# Mutating a minibinder against a Paenibacillaceae helix-turn-helix protein

Target, a helix-turn-helix protein from Paenibacillaceae: MDHPLFSETDVITIPELAKRLKIEKQRAYDIVSEPGCPLYDLGGERQKRLIWGDFLNWFRQKYRVASGG

Starting binder: SKYEKNIDSPEVANKIIDEDWDEMDRLADIIEAALAAGDDSDEVRARAARLAELVDLFLKIREKHPDKFSKAMSRALNEIADIVNDYLNR

Co-folded model of the target and the binder:
Amino acid sequence: MDHPLFSETDVITIPELAKRLKIEKQRAYDIVSEPGCPLYDLGGERQKRLIWGDFLNWFRQKYRVASGG
Amino acid sequence: SKYEKNIDSPEVANKIIDEDWDEMDRLADIIEAALAAGDDSDEVRARAARLAELVDLFLKIREKHPDKFSKAMSRALNEIADIVNDYLNR
Repeated sequence: MDHPLFSETDVITIPELAKRLKIEKQRAYDIVSEPGCPLYDLGGERQKRLIWGDFLNWFRQKYRVASGG
Repeated sequence: SKYEKNIDSPEVANKIIDEDWDEMDRLADIIEAALAAGDDSDEVRARAARLAELVDLFLKIREKHPDKFSKAMSRALNEIADIVNDYLNR
């Protein structure tokens, strides 16, 4: 039985997000700048955090190609 | 140095960013905390020297490959550079 590599409750930085999504760092910074991204600001440019599960739920809705009916 | 990295290569630049950015960011947290605490131990000085090396490397990479740095990422690098400079000039 497999279990997830990442926990939904993980609190991560933007560089860690880039690693998880397997994208370049500048792209991760651009993604979290999108309106509605559940980004937490703890008081500084390097003090931004995401909760992995919340981010992933938003990310799926934001970037999923819609299936038309 | 004879072993200077070939940062002109976009692939080498990508690899350095992928492998070393997180270390630089973590060292910046350590040095920022050490500044606030007045901690001038040998261990902190060694970490500050490493941070200075990484900052110099990333500043050179940004100069050569500005397209690999978003505005927010570039501001983060500037903040880290300020932290290490504050430590070295304390």

All structures and binding changes described here were predicted by computation, not observed in experiments.

## D to S at position 29, A to K at 33, M to L at 73

Against the starting binder, the first reference, this variant's predicted binding was worse. In the reference, D29 on helix 2 formed a salt bridge with target R46, A33 had no stable partner, and M73 on helix 4 lay against target K25, Q26 and Y29. The variant could not be placed reliably, leaving the cause unclear.

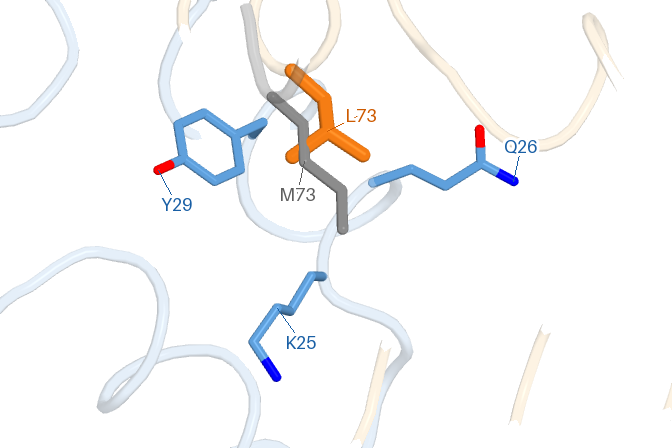
M to L at position 73 beside target K25, Q26 and Y29, with the old side chain gray, the new one orange and target residues blue. Dashes in these pictures mark polar contacts in a single prediction; some don't hold up in repeat predictions, and the text doesn't count them.

## E to A at position 32, M to F at 73, R to E at 75

Set against the reference, this variant was far superior in modelled binding and replaced it. Binder A32 traded a salt bridge with target R46 for packing, F73 kept methionine's partners, and E75 on helix 4 gave up arginine's salt bridge with target E45. Binder W21 gained packing and a hydrogen bond with target Y29, and binder D18's backbone bonded to target K25. The gain could not be assigned to one mutation.

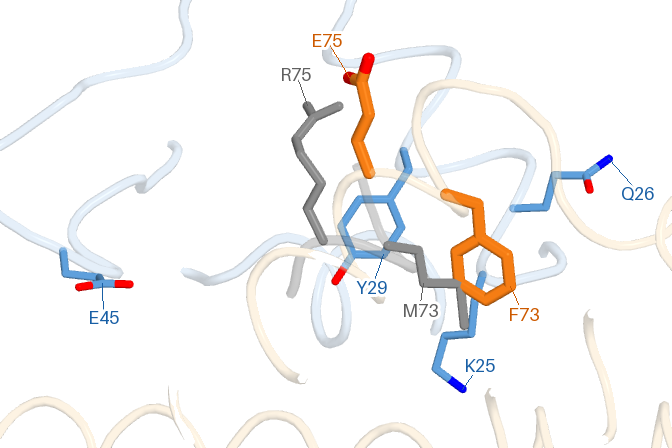
M to F at position 73 and R to E at 75, with target K25, Q26, Y29 and E45.

## F to L at position 73

With leucine here, engagement was expected to be enhanced, and the variant became the reference. L73 covered the same target residues, K25, Q26 and Y29, while binder I17 gained a backbone hydrogen bond to K25 and binder D29 a salt bridge to target R49. A branched hydrophobic side chain perhaps seated the helices better than a bulky ring.

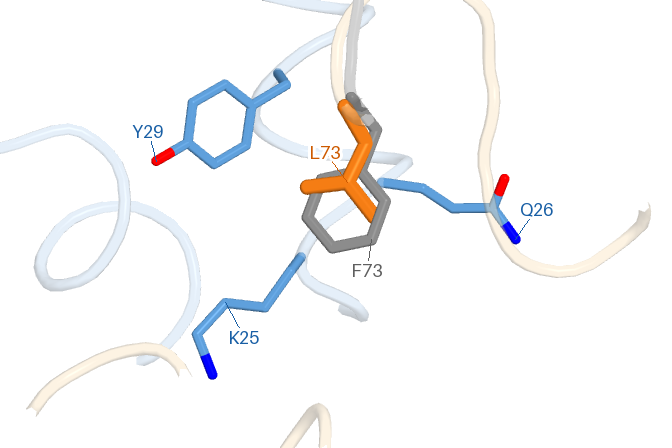
F to L at position 73, with target K25, Q26 and Y29.

## D to K at position 18, F to L at 69, I to E at 83

Predicted binding was far worse than the reference's. Binder D18 on helix 2 had bonded to target K25, loop residue F69 had grazed target Q26, and I83 on helix 4 had rested against target R46. No dependable pose emerged, although repulsion near K25 and lost hydrophobic packing were both plausible.

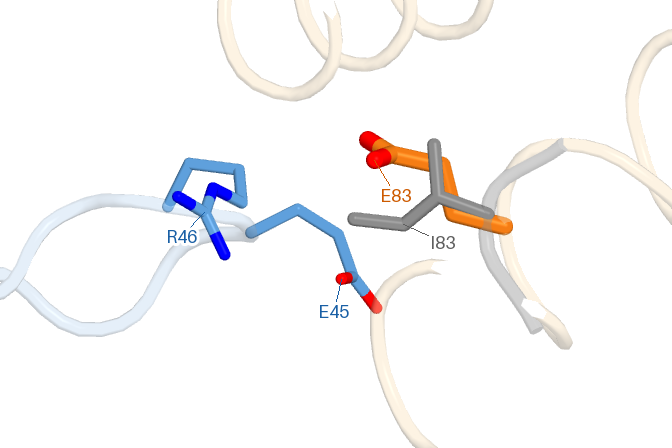
I to E at position 83, overlaid on the reference pose, with target E45 and R46.

## D to A at position 29, A to S at 72

This pair proved inferior to the reference in computed binding. Binder S72 on helix 4 stayed against target Y29 and added hydrogen bonds to target D30 and S33. Binder A29, however, lost aspartate's salt bridges to target R46 and R49. Leaving those arginines without that polar partner may have outweighed the new bonds.

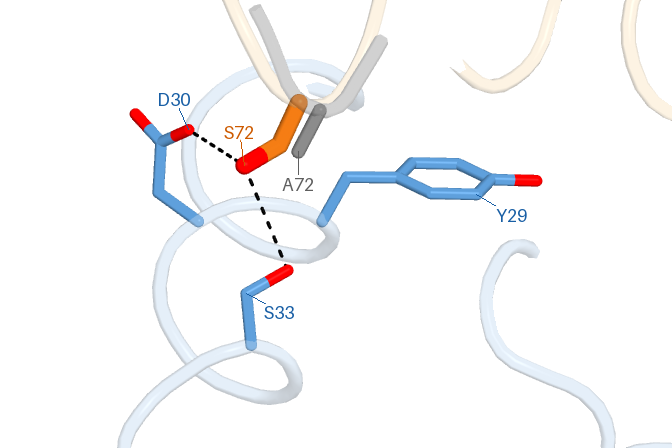
A to S at position 72, with target Y29, D30 and S33.

## D to E at position 25

This mutation was expected to impair engagement severely. On helix 2, binder E25 kept aspartate's packing on target P15 and salt bridge to R46, and added a hydrogen bond to target Y29. The contacts did not explain the loss, though the extra methylene may have fitted poorly.

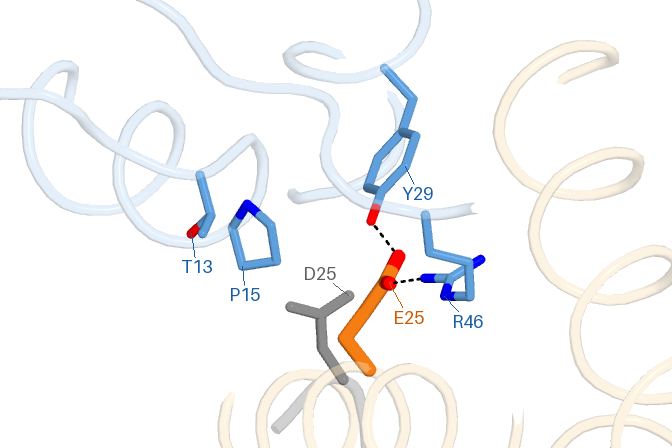
D to E at position 25, with target T13, P15, Y29 and R46.

## N to D at position 14

Predicted binding was about equivalent, so the reference stayed. Neither side chain at this helix 2 position held a steady contact with the target, which probably made the added charge unimportant.

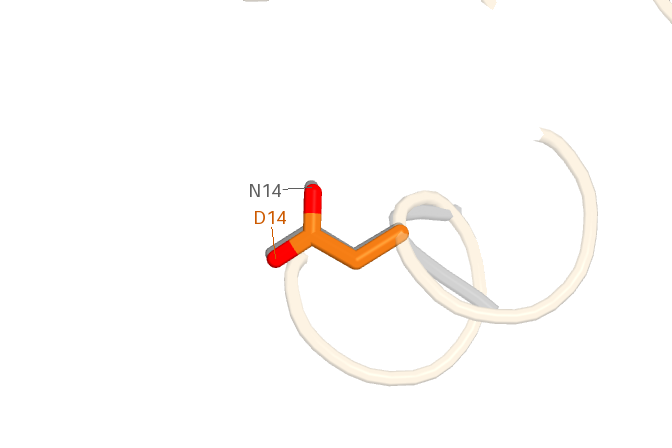
N to D at position 14, with no target residue near enough to draw.

## I to V at position 61, D to E at 67, L to F at 73

Compared with the reference, modelled binding was inferior. Binder position 61 on helix 3 remained out of contact, and loop position 67 lost a marginal touch on target Q26. With F73 restored, binder I17's bond to target K25 and binder D29's bridge to target R49 disappeared. This mirrored the earlier gain from leucine, though the other mutations may have contributed.

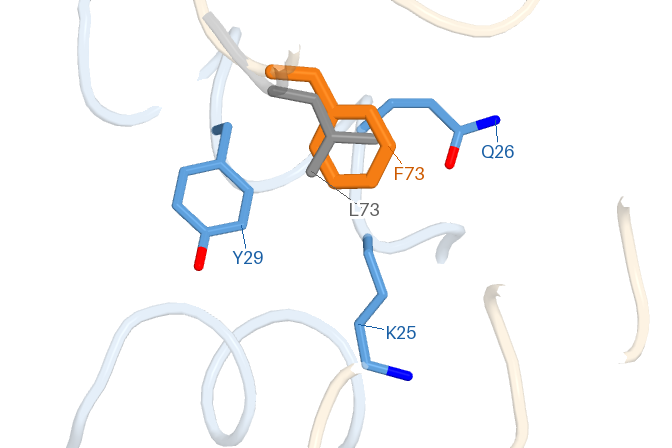
L to F at position 73, with target K25, Q26 and Y29.

## A to D at position 36

Engagement was expected to be roughly preserved, and the mutation was not kept. Binder position 36 on helix 2 had no lasting target contact before or after. Binder I80 gained packing on target R46, apparently to little effect.

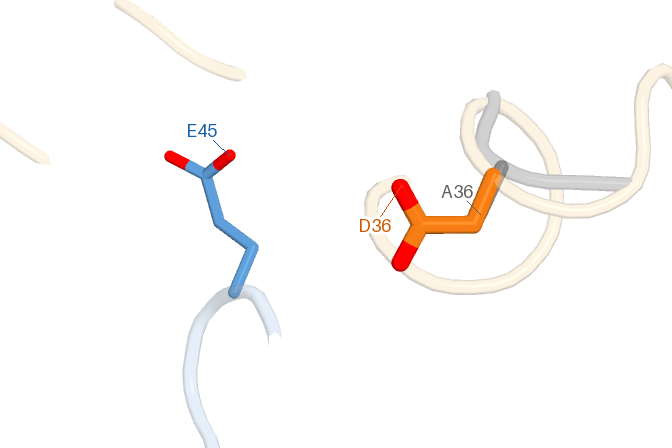
A to D at position 36, with target E45.

## K to R at position 68, S to P at 70, E to Y at 79

Predicted binding was much worse, and the pose was uncertain. In the binder's loop, K68 had brushed target Q26, while S70 had hydrogen-bonded to target Q26 and D30. E79 on helix 4 had paired with target R46. Proline lacks serine's hydroxyl and backbone NH, and tyrosine lacks glutamate's charge, so either could have hurt.

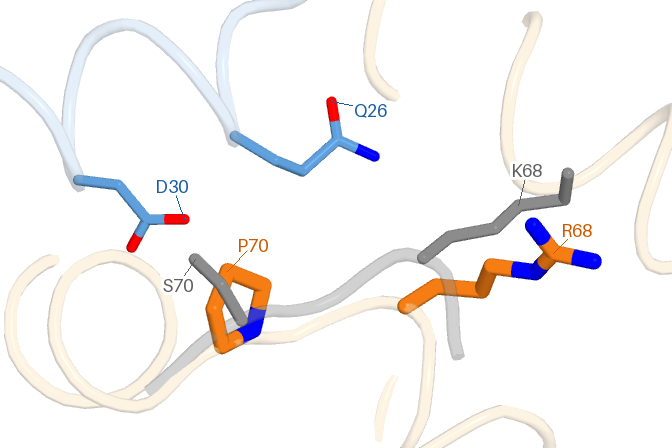
S to P at position 70 and K to R at 68, with target Q26 and D30.

## A to M at position 72

Set against the reference, this variant was inferior in computed binding. Binder M72 reached beyond target Y29 to V32, S33, L39 and K48. Yet binder W21 lost its hold on Y29, and binder I17 its bond to target K25. The longer side chain seemed to gain local packing by displacing helix 2.

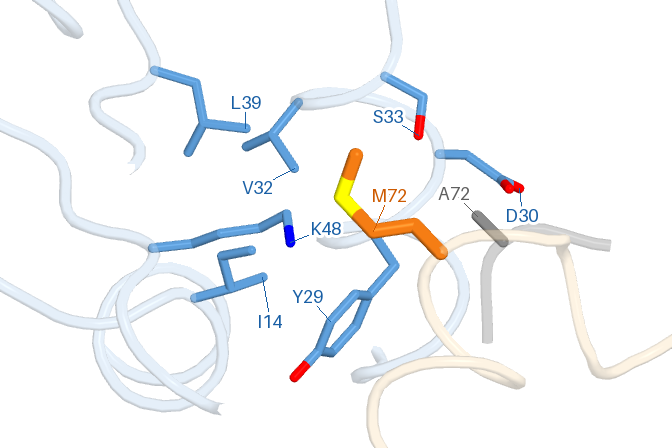
A to M at position 72, with target I14, Y29, D30, V32, S33, L39 and K48.

## D to S at position 29, A to K at 33

With this pair, engagement was expected to be enhanced, and the variant became the reference. Binder S29 replaced salt bridges with hydrogen bonds to target Q47 and R49. Binder K33, where alanine had been idle, lay against target E45 and bonded backbone to backbone with G44. Binder D25 switched from target R46 to Q47, and binder D86 took up R46.

The first variant had carried both mutations and L73, but still had E32 and R75. Their value therefore seemed to depend on one or both of those positions.

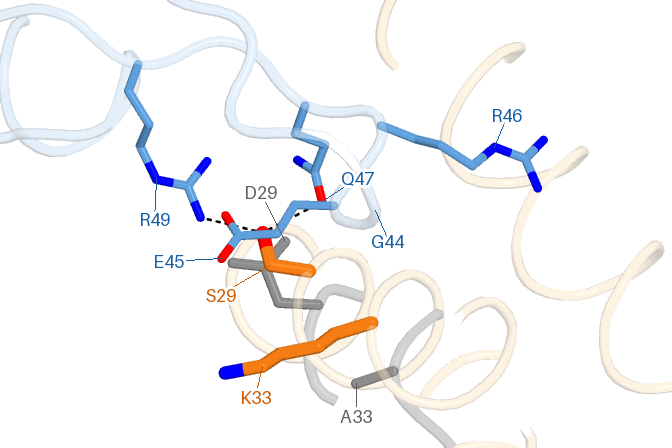
D to S at position 29 and A to K at 33, with target G44, E45, R46, Q47 and R49.

## S to I at position 29, L to H at 73, A to G at 76

Predicted binding was far worse, with no trustworthy pose. Isoleucine removed the binder hydroxyl serving target Q47 and R49, and histidine made position 73 more polar. Glycine, a poor helix former, removed binder A76's methyl group from target Y29. Any of these could have contributed.

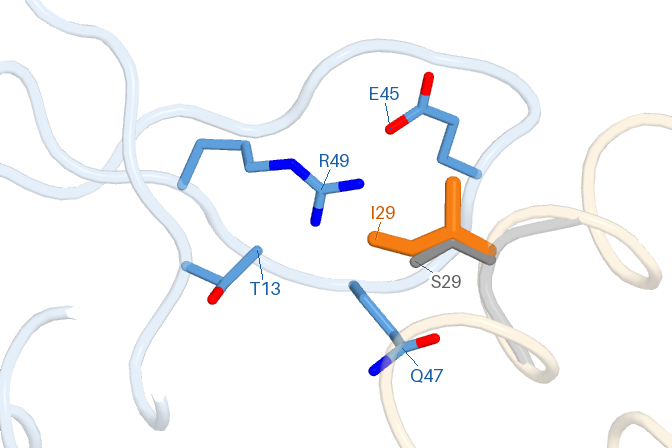
S to I at position 29, overlaid on the reference pose, with target T13, E45, Q47 and R49.

## S to L at position 29, K to S at 33

This variant's modelled binding was greatly inferior to the reference's. Binder L29 packed against target R46 instead of bonding to Q47 and R49, and binder S33 let go of target G44 and E45. The binder's D25 and D86 also lost their links to this target loop, suggesting that packing could not replace the polar network.

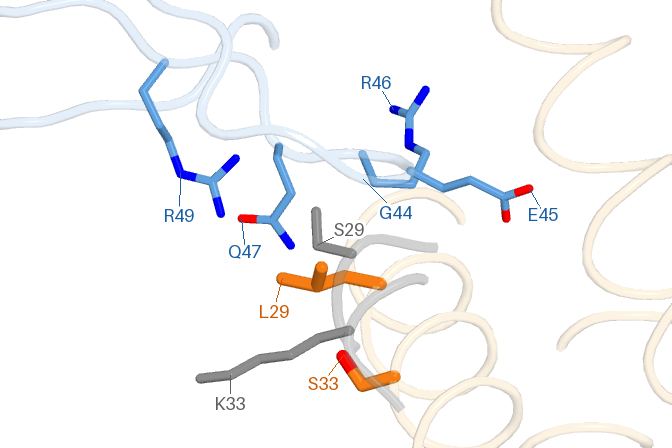
S to L at position 29 and K to S at 33, with target G44, E45, R46, Q47 and R49.

## D to Y at position 18

Tyrosine here was expected to impair engagement sharply. The binder's backbone bond to target K25 survived, but its D25 and S29 lost their hydrogen bonds to target Q47. Added bulk, or the missing negative charge near the target's lysines, may have shifted helix 2.

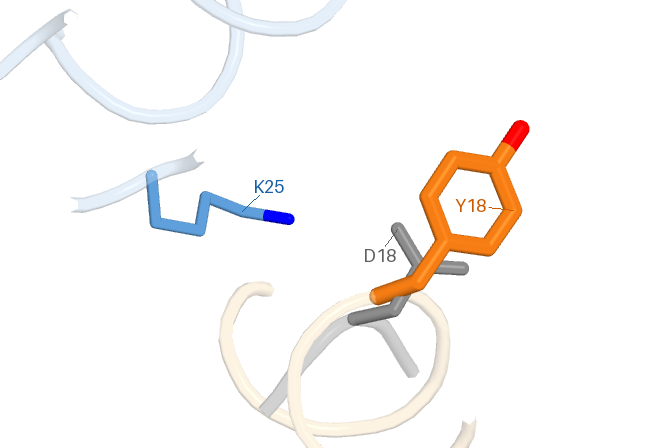
D to Y at position 18, with target K25.

## I to A at position 80

Predicted binding was worse than the reference's. Binder I80 on helix 4 had only skimmed target Q47, and A80 only skimmed R46. Nevertheless, binder D25 returned from Q47 to R46, and binder S29 lost its bond to target R49. Isoleucine may have supported this network indirectly.

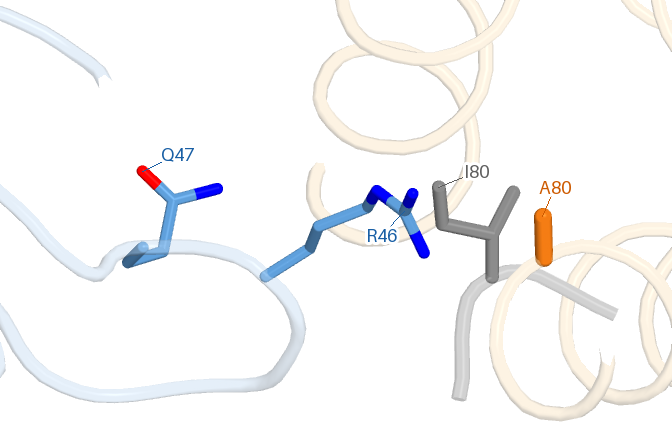
I to A at position 80, with target R46 and Q47.

## D to W at position 18

Against the reference, computed binding was inferior. As with tyrosine, the backbone bond to target K25 remained while binder D25 and S29 released target Q47. Here D25 regained its salt bridge to target R46, perhaps softening the loss. Tryptophan cost less than the smaller tyrosine, so bulk alone was no explanation.

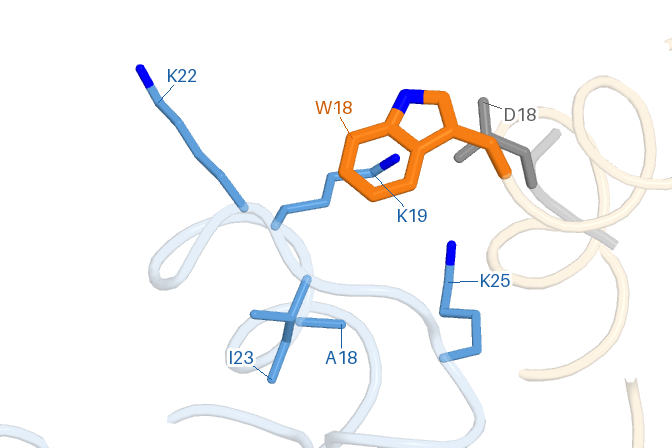
D to W at position 18, with target A18, K19, K22, I23 and K25.

## D to N at position 22, K to D at 68

This pair was expected to impair engagement greatly, and no reliable pose was found. Binder D22 on helix 2 had formed salt bridges with target K19 and K25, whereas binder K68 had scarcely met target Q26. Neutralizing D22 was the likelier cause, but it was not tested alone.

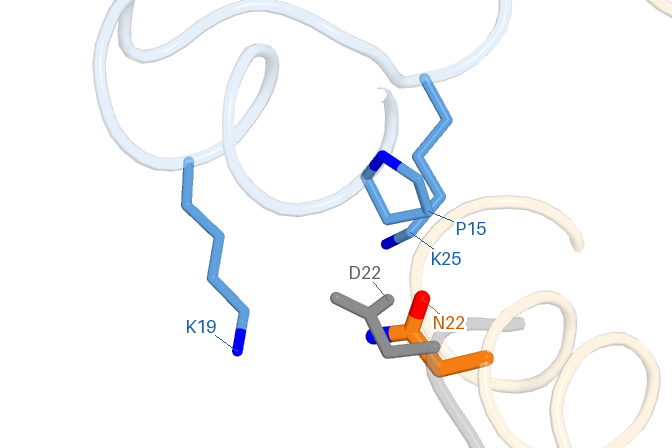
D to N at position 22, with target P15, K19 and K25.

## The final design

The best design carried D to S at position 29, E to A at 32, A to K at 33, M to L at 73 and R to E at 75. Its interface was confidently modelled, and its predicted binding far exceeded the starting binder's.

Final binder: SKYEKNIDSPEVANKIIDEDWDEMDRLASIIAKALAAGDDSDEVRARAARLAELVDLFLKIREKHPDKFSKALSEALNEIADIVNDYLNR

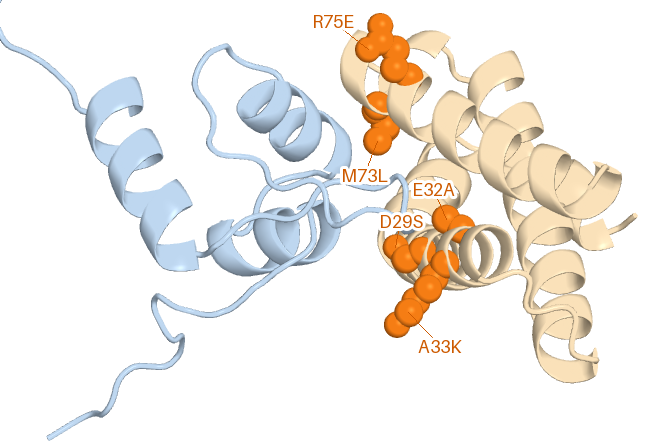
The final complex, with the target pale blue, the binder pale orange and the mutated side chains as orange spheres.

## What the target wanted from a binder

Around target P15, K25, Q26 and Y29, the predictions favored hydrophobic packing from binder I17, W21 and L73, with small alanines at 72 and 76. Binder D18 and D22 supplied negative charge near the target's lysines, and binder S70 hydrogen-bonded to target Q26 and D30.

Along the target's loop from G44 to R49, they favored short polar side chains at binder positions 25 and 29, aspartate and serine, accompanied by A32 and K33. Binder I83 and D86 met target R46 with packing and charge, and I80 appeared to lend support.

The predictions disfavored aromatics at binder position 18, glutamate at 25, methionine at 72 and alanine at 80, and preferred leucine to phenylalanine at 73. Variants with a nonpolar residue at 29 or without the acid at 22 also lost ground, though always alongside other mutations. Extra local contacts were no guarantee of better predicted binding.